# Designing a minibinder against transcription elongation factor GreA

Target sequence, GreA: MRAPMTLKGVRRLRDELEHLKSVKRPEIINAIAEARAHGDLKENAEYHAAREQQSFIEGRIKQLEGELSHAEVIDVAKLNAGTKIVFGATVTLVDLETDEESRYQIVGDLEADIKQGLVAISSPVARALIGKQEGDTIVIEAPAGRREYEVVAVEYIS

Starting minibinder sequence: SREELLAELERLQQLIKELKNRMKSLSRKREENAGDEEAVRVLSEALDIVSSARRGVYKMKISVKPQIAAEDQQ

Predicted starting complex, target first:
């Protein structure tokens, strides 16, 4: 099953992958070589830290290559969903008790970034939103009780 | 100007509040008249209209916020 990703997200992740391969990977290889050359009598920590960073870089490259190779790329700007919430929607919600506004875009799991308002398609919030439209109420059950939100705007923007 | 955009945002927020209060009043009246089929129909139609208007004002508010952010980055 192919995981959806926004076109903008795919471009960003491809840029990250290129940067990792062309910049970060060579940098860490050189750092490892320098750590070995610099008087390793007490510098096991420098070498160890560089090896840990190398593992992170190579792991991230493998993850990006795997996810990008089978992603279903969706150009959000070309969606024709109107006020209905499907993958890629930017949704404005209002908490019906507090009037607090929240704005989220539903994106692929690898694109998620709560601080930027990007919620994963697999998340509970996104699952509650998919299939709804402007004017609908959604209910999220929390330990403190049910929270109700109104969908006040659905936009498809890149 | 930034000041004009902030004033517009404030006016839109006040209108949203007024429309919410109107919806509460209409909903209460509908509940009080639950046995009157004609009153329920009329009040439900009024609620739909006010609710749609409130969403329209939210859409205006959403369009203003990015303009303020753009002014802050100049």
């Amino acid at each position: 099953m192919r995981a959806p990703m926004t076109l903008k997200g795919v471009r960003r992740l491809r840029d990250e992958l290129e940067h990792l391969k062309s910049v970060k990977r060579p940098e860490i290889i050189n750092a490892i070589a320098e750590a070995r050359a610099h008087g390793d009598l007490k510098e096991n920590a420098e070498y160890h830290a560089a090896r840990e960073q190398q593992s992170f870089i190579e792991g991230r490259i493998k993850q990006l290559e795997g996810e990008l190779s089978h992603a279903e790329v969706i150009d959000v700007a070309k969606l024709n969903a109107g006020t209905k919430i499907v993958f890629g929607a930017t949704v404005t919600l209002v908490d019906l008790e507090t009037d607090e506004e929240s704005r989220y875009q539903i994106v692929g799991d690898l694109e998620a970034d709560i601080k930027q308002g990007l919620v994963a398609i697999s998340s509970p919030v996104a699952r509650a939103l998919i299939g709804k439209q402007e004017g609908d109420t959604i209910v999220i059950e929390a330990p403190a009780g049910r929270r109700e939100y109104e969908v006040v705007a659905v936009e498809y923007i890149s | 100007s930034r000041e004009e955009l902030l004033a517009e945002l404030e006016r839109l927020q006040q209108l949203i509040k007024e429309l919410k209060n109107r919806m509460k009043s209409l909903s209460r009246k509908r509940e009080e008249n639950a046995g009157d089929e004609e009153a329920v129909r009329v009040l439900s139609e009024a609620l739909d209209i006010v609710s749609s208007a409130r969403r329209g004002v939210y859409k205006m508010k959403i369009s203003v916020k990015p303009q303020i952010a753009a002014e802050d980055q100049q």

The structures described here are computed, and each variant is judged by predicted interface scores, not by measured affinities.

## Helix 2 against the target's strands

The first variant makes two substitutions in the starting design, S25A in helix 1 and I62N in helix 2. Together they are predicted to stabilize the complex strongly, and the pair becomes the running best. Binder residue 25 has no steady contact with the target before or after. In the starting design, I62 rests against the target's T92. N62 instead hydrogen-bonds to T92 and E155 and lies against R103, while the binder's K59 gains a contact with A153. A likely reason is that a polar amide suits these polar and charged neighbours better than a greasy side chain does, although the two substitutions are not tested apart.

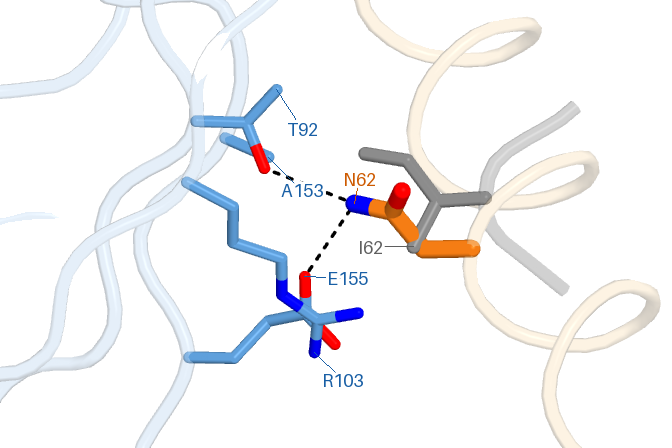
Close-up of I62N, with the old side chain in gray, the new one in orange and target residues T92, R103, A153 and E155 in blue. In every panel, a dashed line is a polar contact in that particular model; only those that persist from model to model count as bonds in the text.

The next variant combines Q13K in helix 1 with R55M, Y58W and K61R in helix 2. The complex is predicted to be strongly destabilized, so the running best stands. There, R55 pairs with the target's E150 and lies against E134, G135 and V152. Y58 covers V94, E101 and V152, K61 forms a salt bridge with E101, and Q13 makes only slight contact with E101. The variant's predicted placement is too uncertain for its new contacts to be read. One plausible contributor is R55M, which removes a positive charge facing E150, but the four changes cannot be separated.

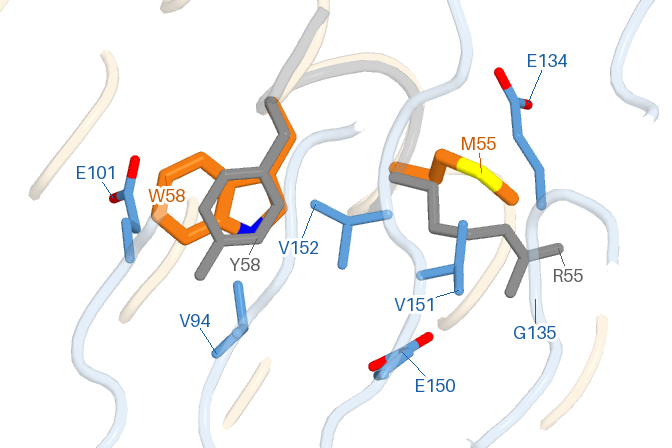
Close-up of Y58W and R55M, with the variant laid onto the earlier design's pose, near target residues V94, E101, E134, G135, E150, V151 and V152.

R54K is a single substitution in helix 2. It is predicted to destabilize the complex strongly and is not carried forward. In the running best, R54 forms a salt bridge with the target's E150; with K54, the model no longer places the binder reliably. Since lysine keeps the positive charge, charge alone seems not to be enough here. Arginine's broader, flat charged group may be what matters.

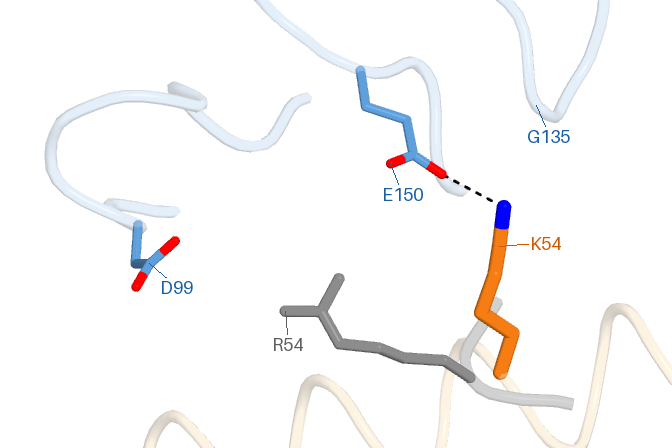
Close-up of R54K, near target residues D99, G135 and E150.

## Both helices around D99 and E150

M23E changes one residue of helix 1. The variant is predicted to stabilize the complex, a plain gain though not among the large ones, and it becomes the running best. Neither M23 nor E23 has a steady contact with the target. The only recorded change is nearby: the binder's K20 no longer rests against D99, yet it keeps its salt bridge with that residue. The contacts therefore do not explain the improvement.

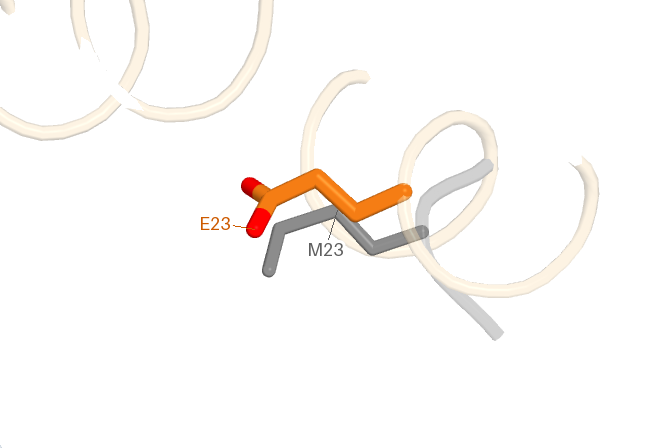
Close-up of M23E, with no target residue close enough to be drawn.

Four helix 2 substitutions come next: R54E, Y58L, K59Y and K65L. As a set, they are predicted to destabilize the complex strongly, and the running best is unchanged. Before the change, R54 pairs with the target's E150, K59 with E134 and K65 with E101. K59 also touches A153, and Y58 covers V94, E101 and V152. No dependable placement is predicted afterward. R54E probably contributes by setting a negative charge against the negative E150, though no single change can be blamed.

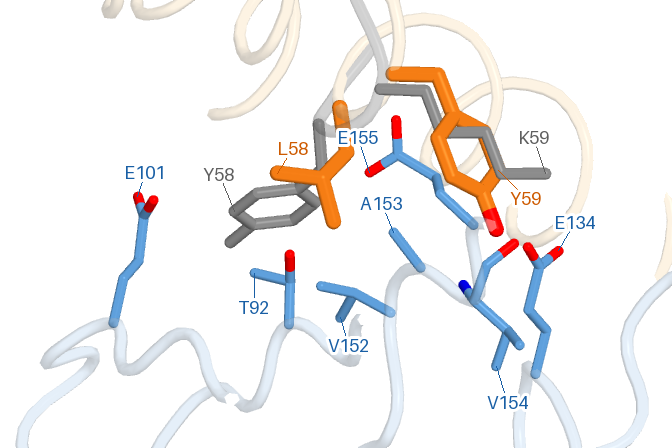
Close-up of K59Y and Y58L, with the variant laid onto the earlier design's pose, near target residues T92, E101, E134, V152, A153, V154 and E155.

K20L is tested alone in helix 1. The prediction is a strongly destabilized complex, and K20 stays in the running best. K20 forms a salt bridge with the target's D99. Leucine has no charge with which to replace that pairing, which is the likely reason that the modelled binding position becomes unreliable.

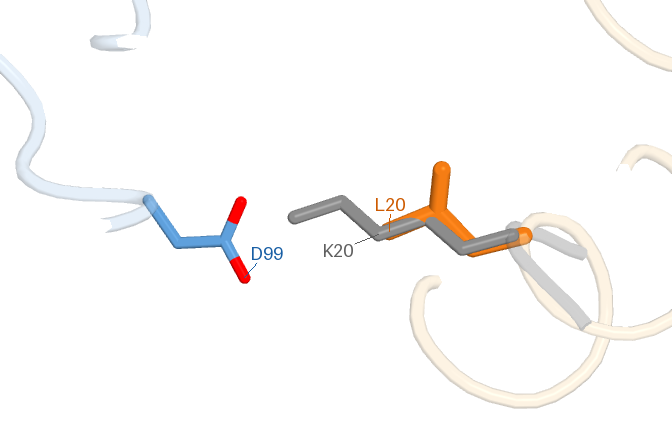
Close-up of K20L, with the variant laid onto the earlier design's pose, near target residue D99.

Another variant joins Q13M in helix 1 to R54H, Y58V and N62D in helix 2. It is predicted to destabilize the complex strongly, leaving the running best in place. The binder moves to a different pose, in which none of the four positions has a steady contact with the target. This gives up the R54 salt bridge with E150, the coverage of V94, E101 and V152 by Y58, and the contacts of N62 with T92, R103 and E155. N62D may contribute by bringing a negative charge toward E155, but the combination does not isolate it.

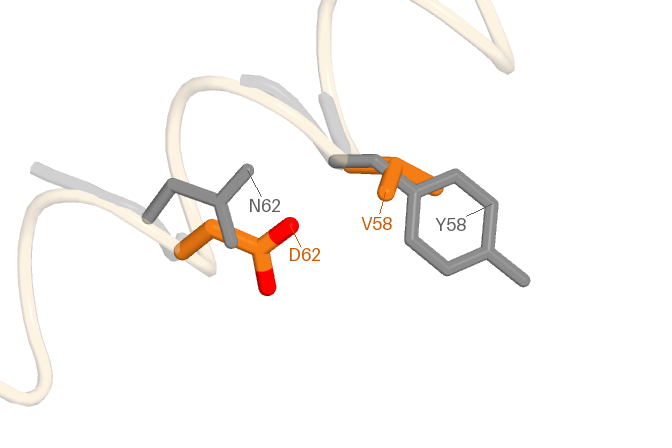
Close-up of N62D and Y58V, with the old binder laid onto the new pose and no target residue close enough to be drawn.

## The binder's periphery and the center of helix 2

S1G in a loop, N21E in helix 1, and L47V and P66A in helix 2 are introduced together. This variant is predicted to stabilize the complex, again by a plain margin, and all four substitutions enter the running best. None of these positions has a steady contact with the target, before or after. The interface contacts thus give no reason for the gain. An effect on the binder's own fold is possible, but nothing here shows it or says which substitution matters.

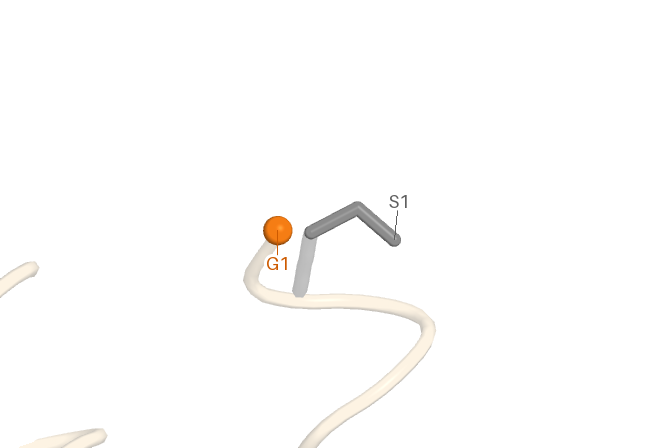
Close-up of S1G, with no target residue close enough to be drawn.

The following variant carries K20Y in helix 1 and R54W, Y58P and K59Q in helix 2. It is predicted to destabilize the complex strongly, and none of its changes is kept. In the running best, K20 pairs with the target's D99, R54 with E150 and K59 with E134. K59 also touches A153, and Y58 covers V94, E101 and V152. The new contacts cannot be read with any confidence. Three positive charges facing acidic residues disappear at once, a likely part of the problem, though their separate effects remain unknown.

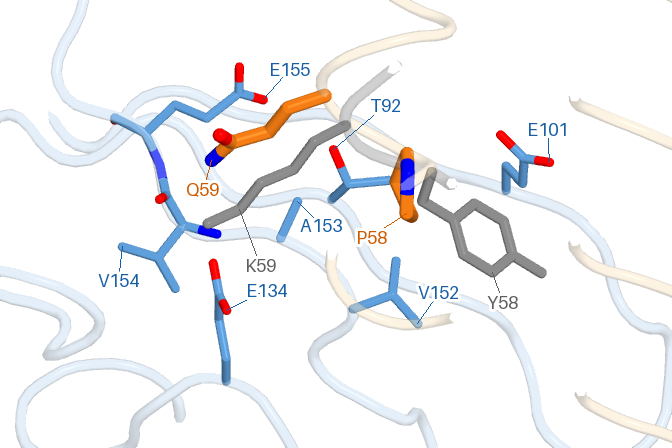
Close-up of Y58P and K59Q, with the variant laid onto the earlier design's pose, near target residues T92, E101, E134, V152, A153, V154 and E155.

Y58M tests the central tyrosine of helix 2 by itself. The complex is predicted to be strongly destabilized, so Y58 remains. Here the contacts can still be compared: M58 touches the target's T92, E101 and V152 but loses V94, while the binder's N62 gains a hydrogen bond to R103. Methionine is also nonpolar, but it lacks tyrosine's aromatic ring, which may account for part of the loss. The modest shift in contacts does not fully explain so large a drop.

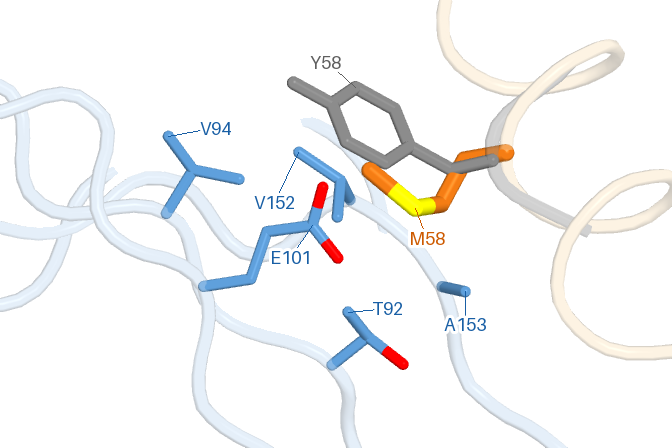
Close-up of Y58M, near target residues T92, V94, E101, V152 and A153.

## Helix 1 and the neighboring loop

K20L returns, now paired with A34S in the loop that follows helix 1. The pair is predicted to destabilize the complex strongly and is set aside. K20 again loses its charge opposite the target's D99, whereas A34 has no steady contact to lose. The result agrees with that of K20L alone, so the missing charge is again the likelier cause. The uncertain placement leaves any effect of S34 unresolved.

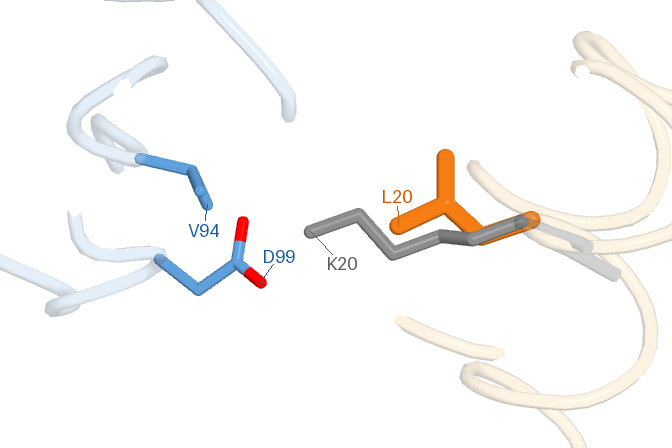
Close-up of K20L, with the variant laid onto the earlier design's pose, near target residues V94 and D99.

Q14G is a single substitution in helix 1. Its predicted effect on the complex is essentially neutral, and the running best keeps Q14. Neither residue has a steady contact with the target, which fits the lack of change.

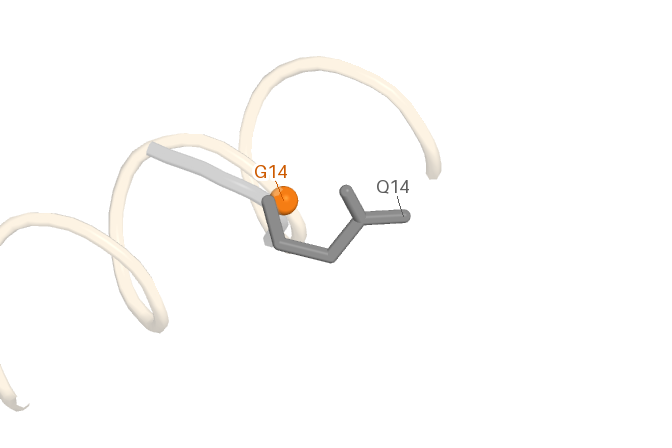
Close-up of Q14G, with no target residue close enough to be drawn.

## Basic residues of helix 2 and the length of helix 1

R55A and K61W are made together in helix 2. They are predicted to destabilize the complex strongly, and the running best does not change. R55 forms a salt bridge with the target's E150 and lies against E134, G135 and V152, while K61 pairs with E101. Both substitutions remove a positive charge next to an acidic residue, a probable reason for the loss. The variant has no trustworthy placement, and its two changes are not separated.

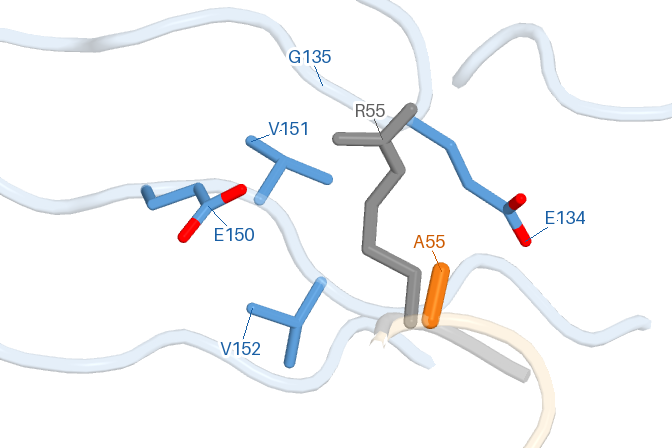
Close-up of R55A, with the variant laid onto the earlier design's pose, near target residues E134, G135, E150, V151 and V152.

K20L in helix 1 is next combined with R54K, K59R and K61P in helix 2. This variant, too, is predicted to destabilize the complex strongly, and it is not adopted. The residues replaced pair with the target's D99, E150, E134 and E101, respectively, and K59 also touches A153. K20L and R54K each have the same predicted effect when made alone, so they are enough to account for the direction of the result. What K59R and K61P add cannot be told.

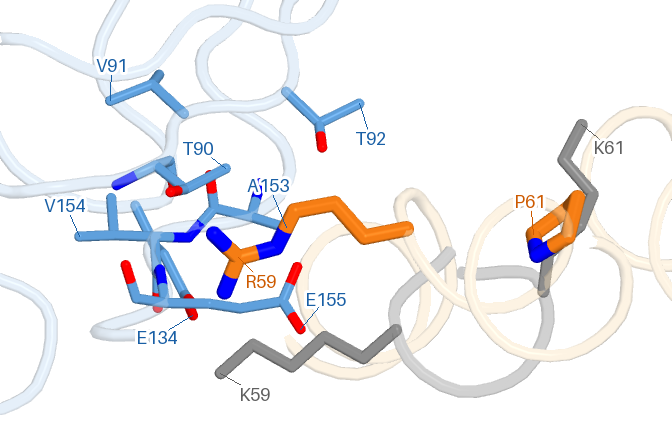
Close-up of K59R and K61P, with the variant laid onto the earlier design's pose, near target residues T90, V91, T92, E134, A153, V154 and E155.

E32A replaces a charged residue of helix 1 with a small nonpolar one. The complex is predicted to be about as stable as before, and E32 is retained. Position 32 has no steady contact with the target in either design, consistent with the neutral result.

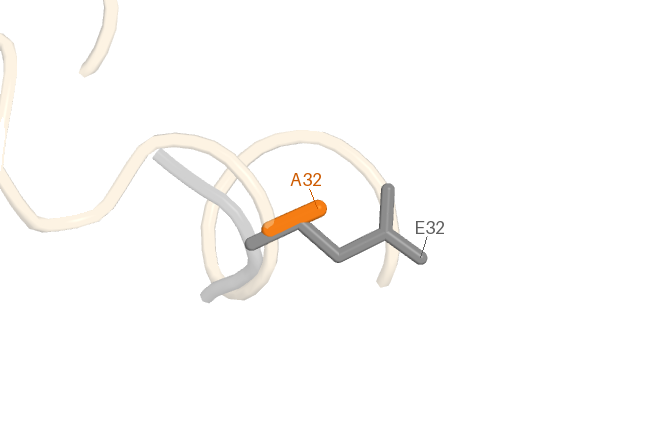
Close-up of E32A, with no target residue close enough to be drawn.

L19K and K20L are neighboring substitutions in helix 1. Together they are predicted to destabilize the complex strongly, and neither is carried forward. L19 has no steady contact with the target, while K20 pairs with D99. The variant still has a lysine, but one position earlier, and this apparently does not make up for losing K20.

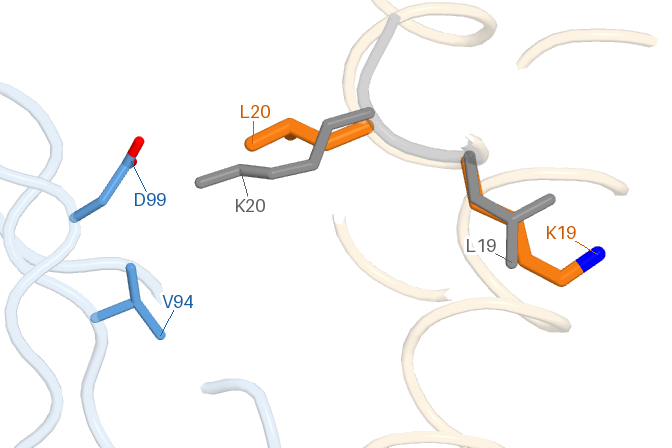
Close-up of K20L and L19K, with the variant laid onto the earlier design's pose, near target residues V94 and D99.

## The final design

The overall best is the variant that introduces S1G, N21E, L47V and P66A, on top of the earlier S25A, I62N and M23E. It is predicted to form a far more stable complex than the starting design.

Final minibinder sequence: GREELLAELERLQQLIKELKEREKALSRKREENAGDEEAVRVLSEAVDIVSSARRGVYKMKNSVKAQIAAEDQQ

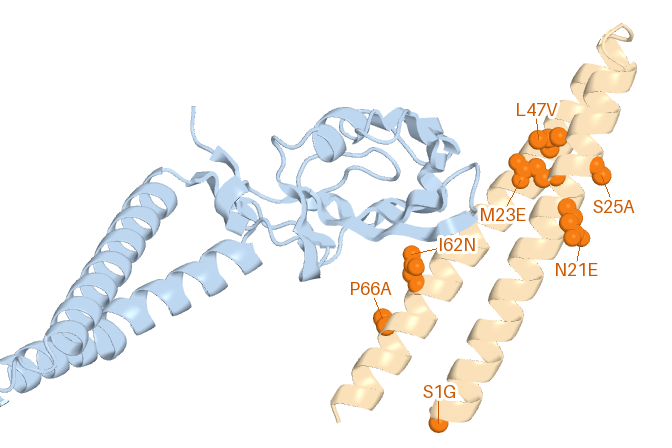
The whole final complex, with the target in pale blue, the binder in pale orange and the side chains that differ from the start as orange spheres.

## What this target wants from a binder

The predictions favor a row of basic side chains facing the target's acidic residues. The clearest cases are K20 opposite D99 and R54 opposite E150, because changing either one alone is strongly unfavorable. Position 20 calls for a positive charge, and position 54 specifically for arginine over lysine. R55 opposite E150, K59 opposite E134, and K61 and K65 opposite E101 appear to play similar parts, but they are changed only in combinations, so their individual weight is uncertain.

Among these charges, position 58 favors tyrosine, which covers V94, E101 and V152. Methionine alone is a poor substitute, and tryptophan, leucine, valine and proline appear only in unfavorable combinations. At position 62, the polar asparagine suits T92, R103 and E155, though its benefit is never separated from that of S25A.

What to avoid, then, is removing or reversing the basic charges, or replacing the central tyrosine. Positions without steady target contact are more tolerant: Q14G and E32A change little. They can still matter, since M23E is predicted to help for reasons the contacts do not reveal.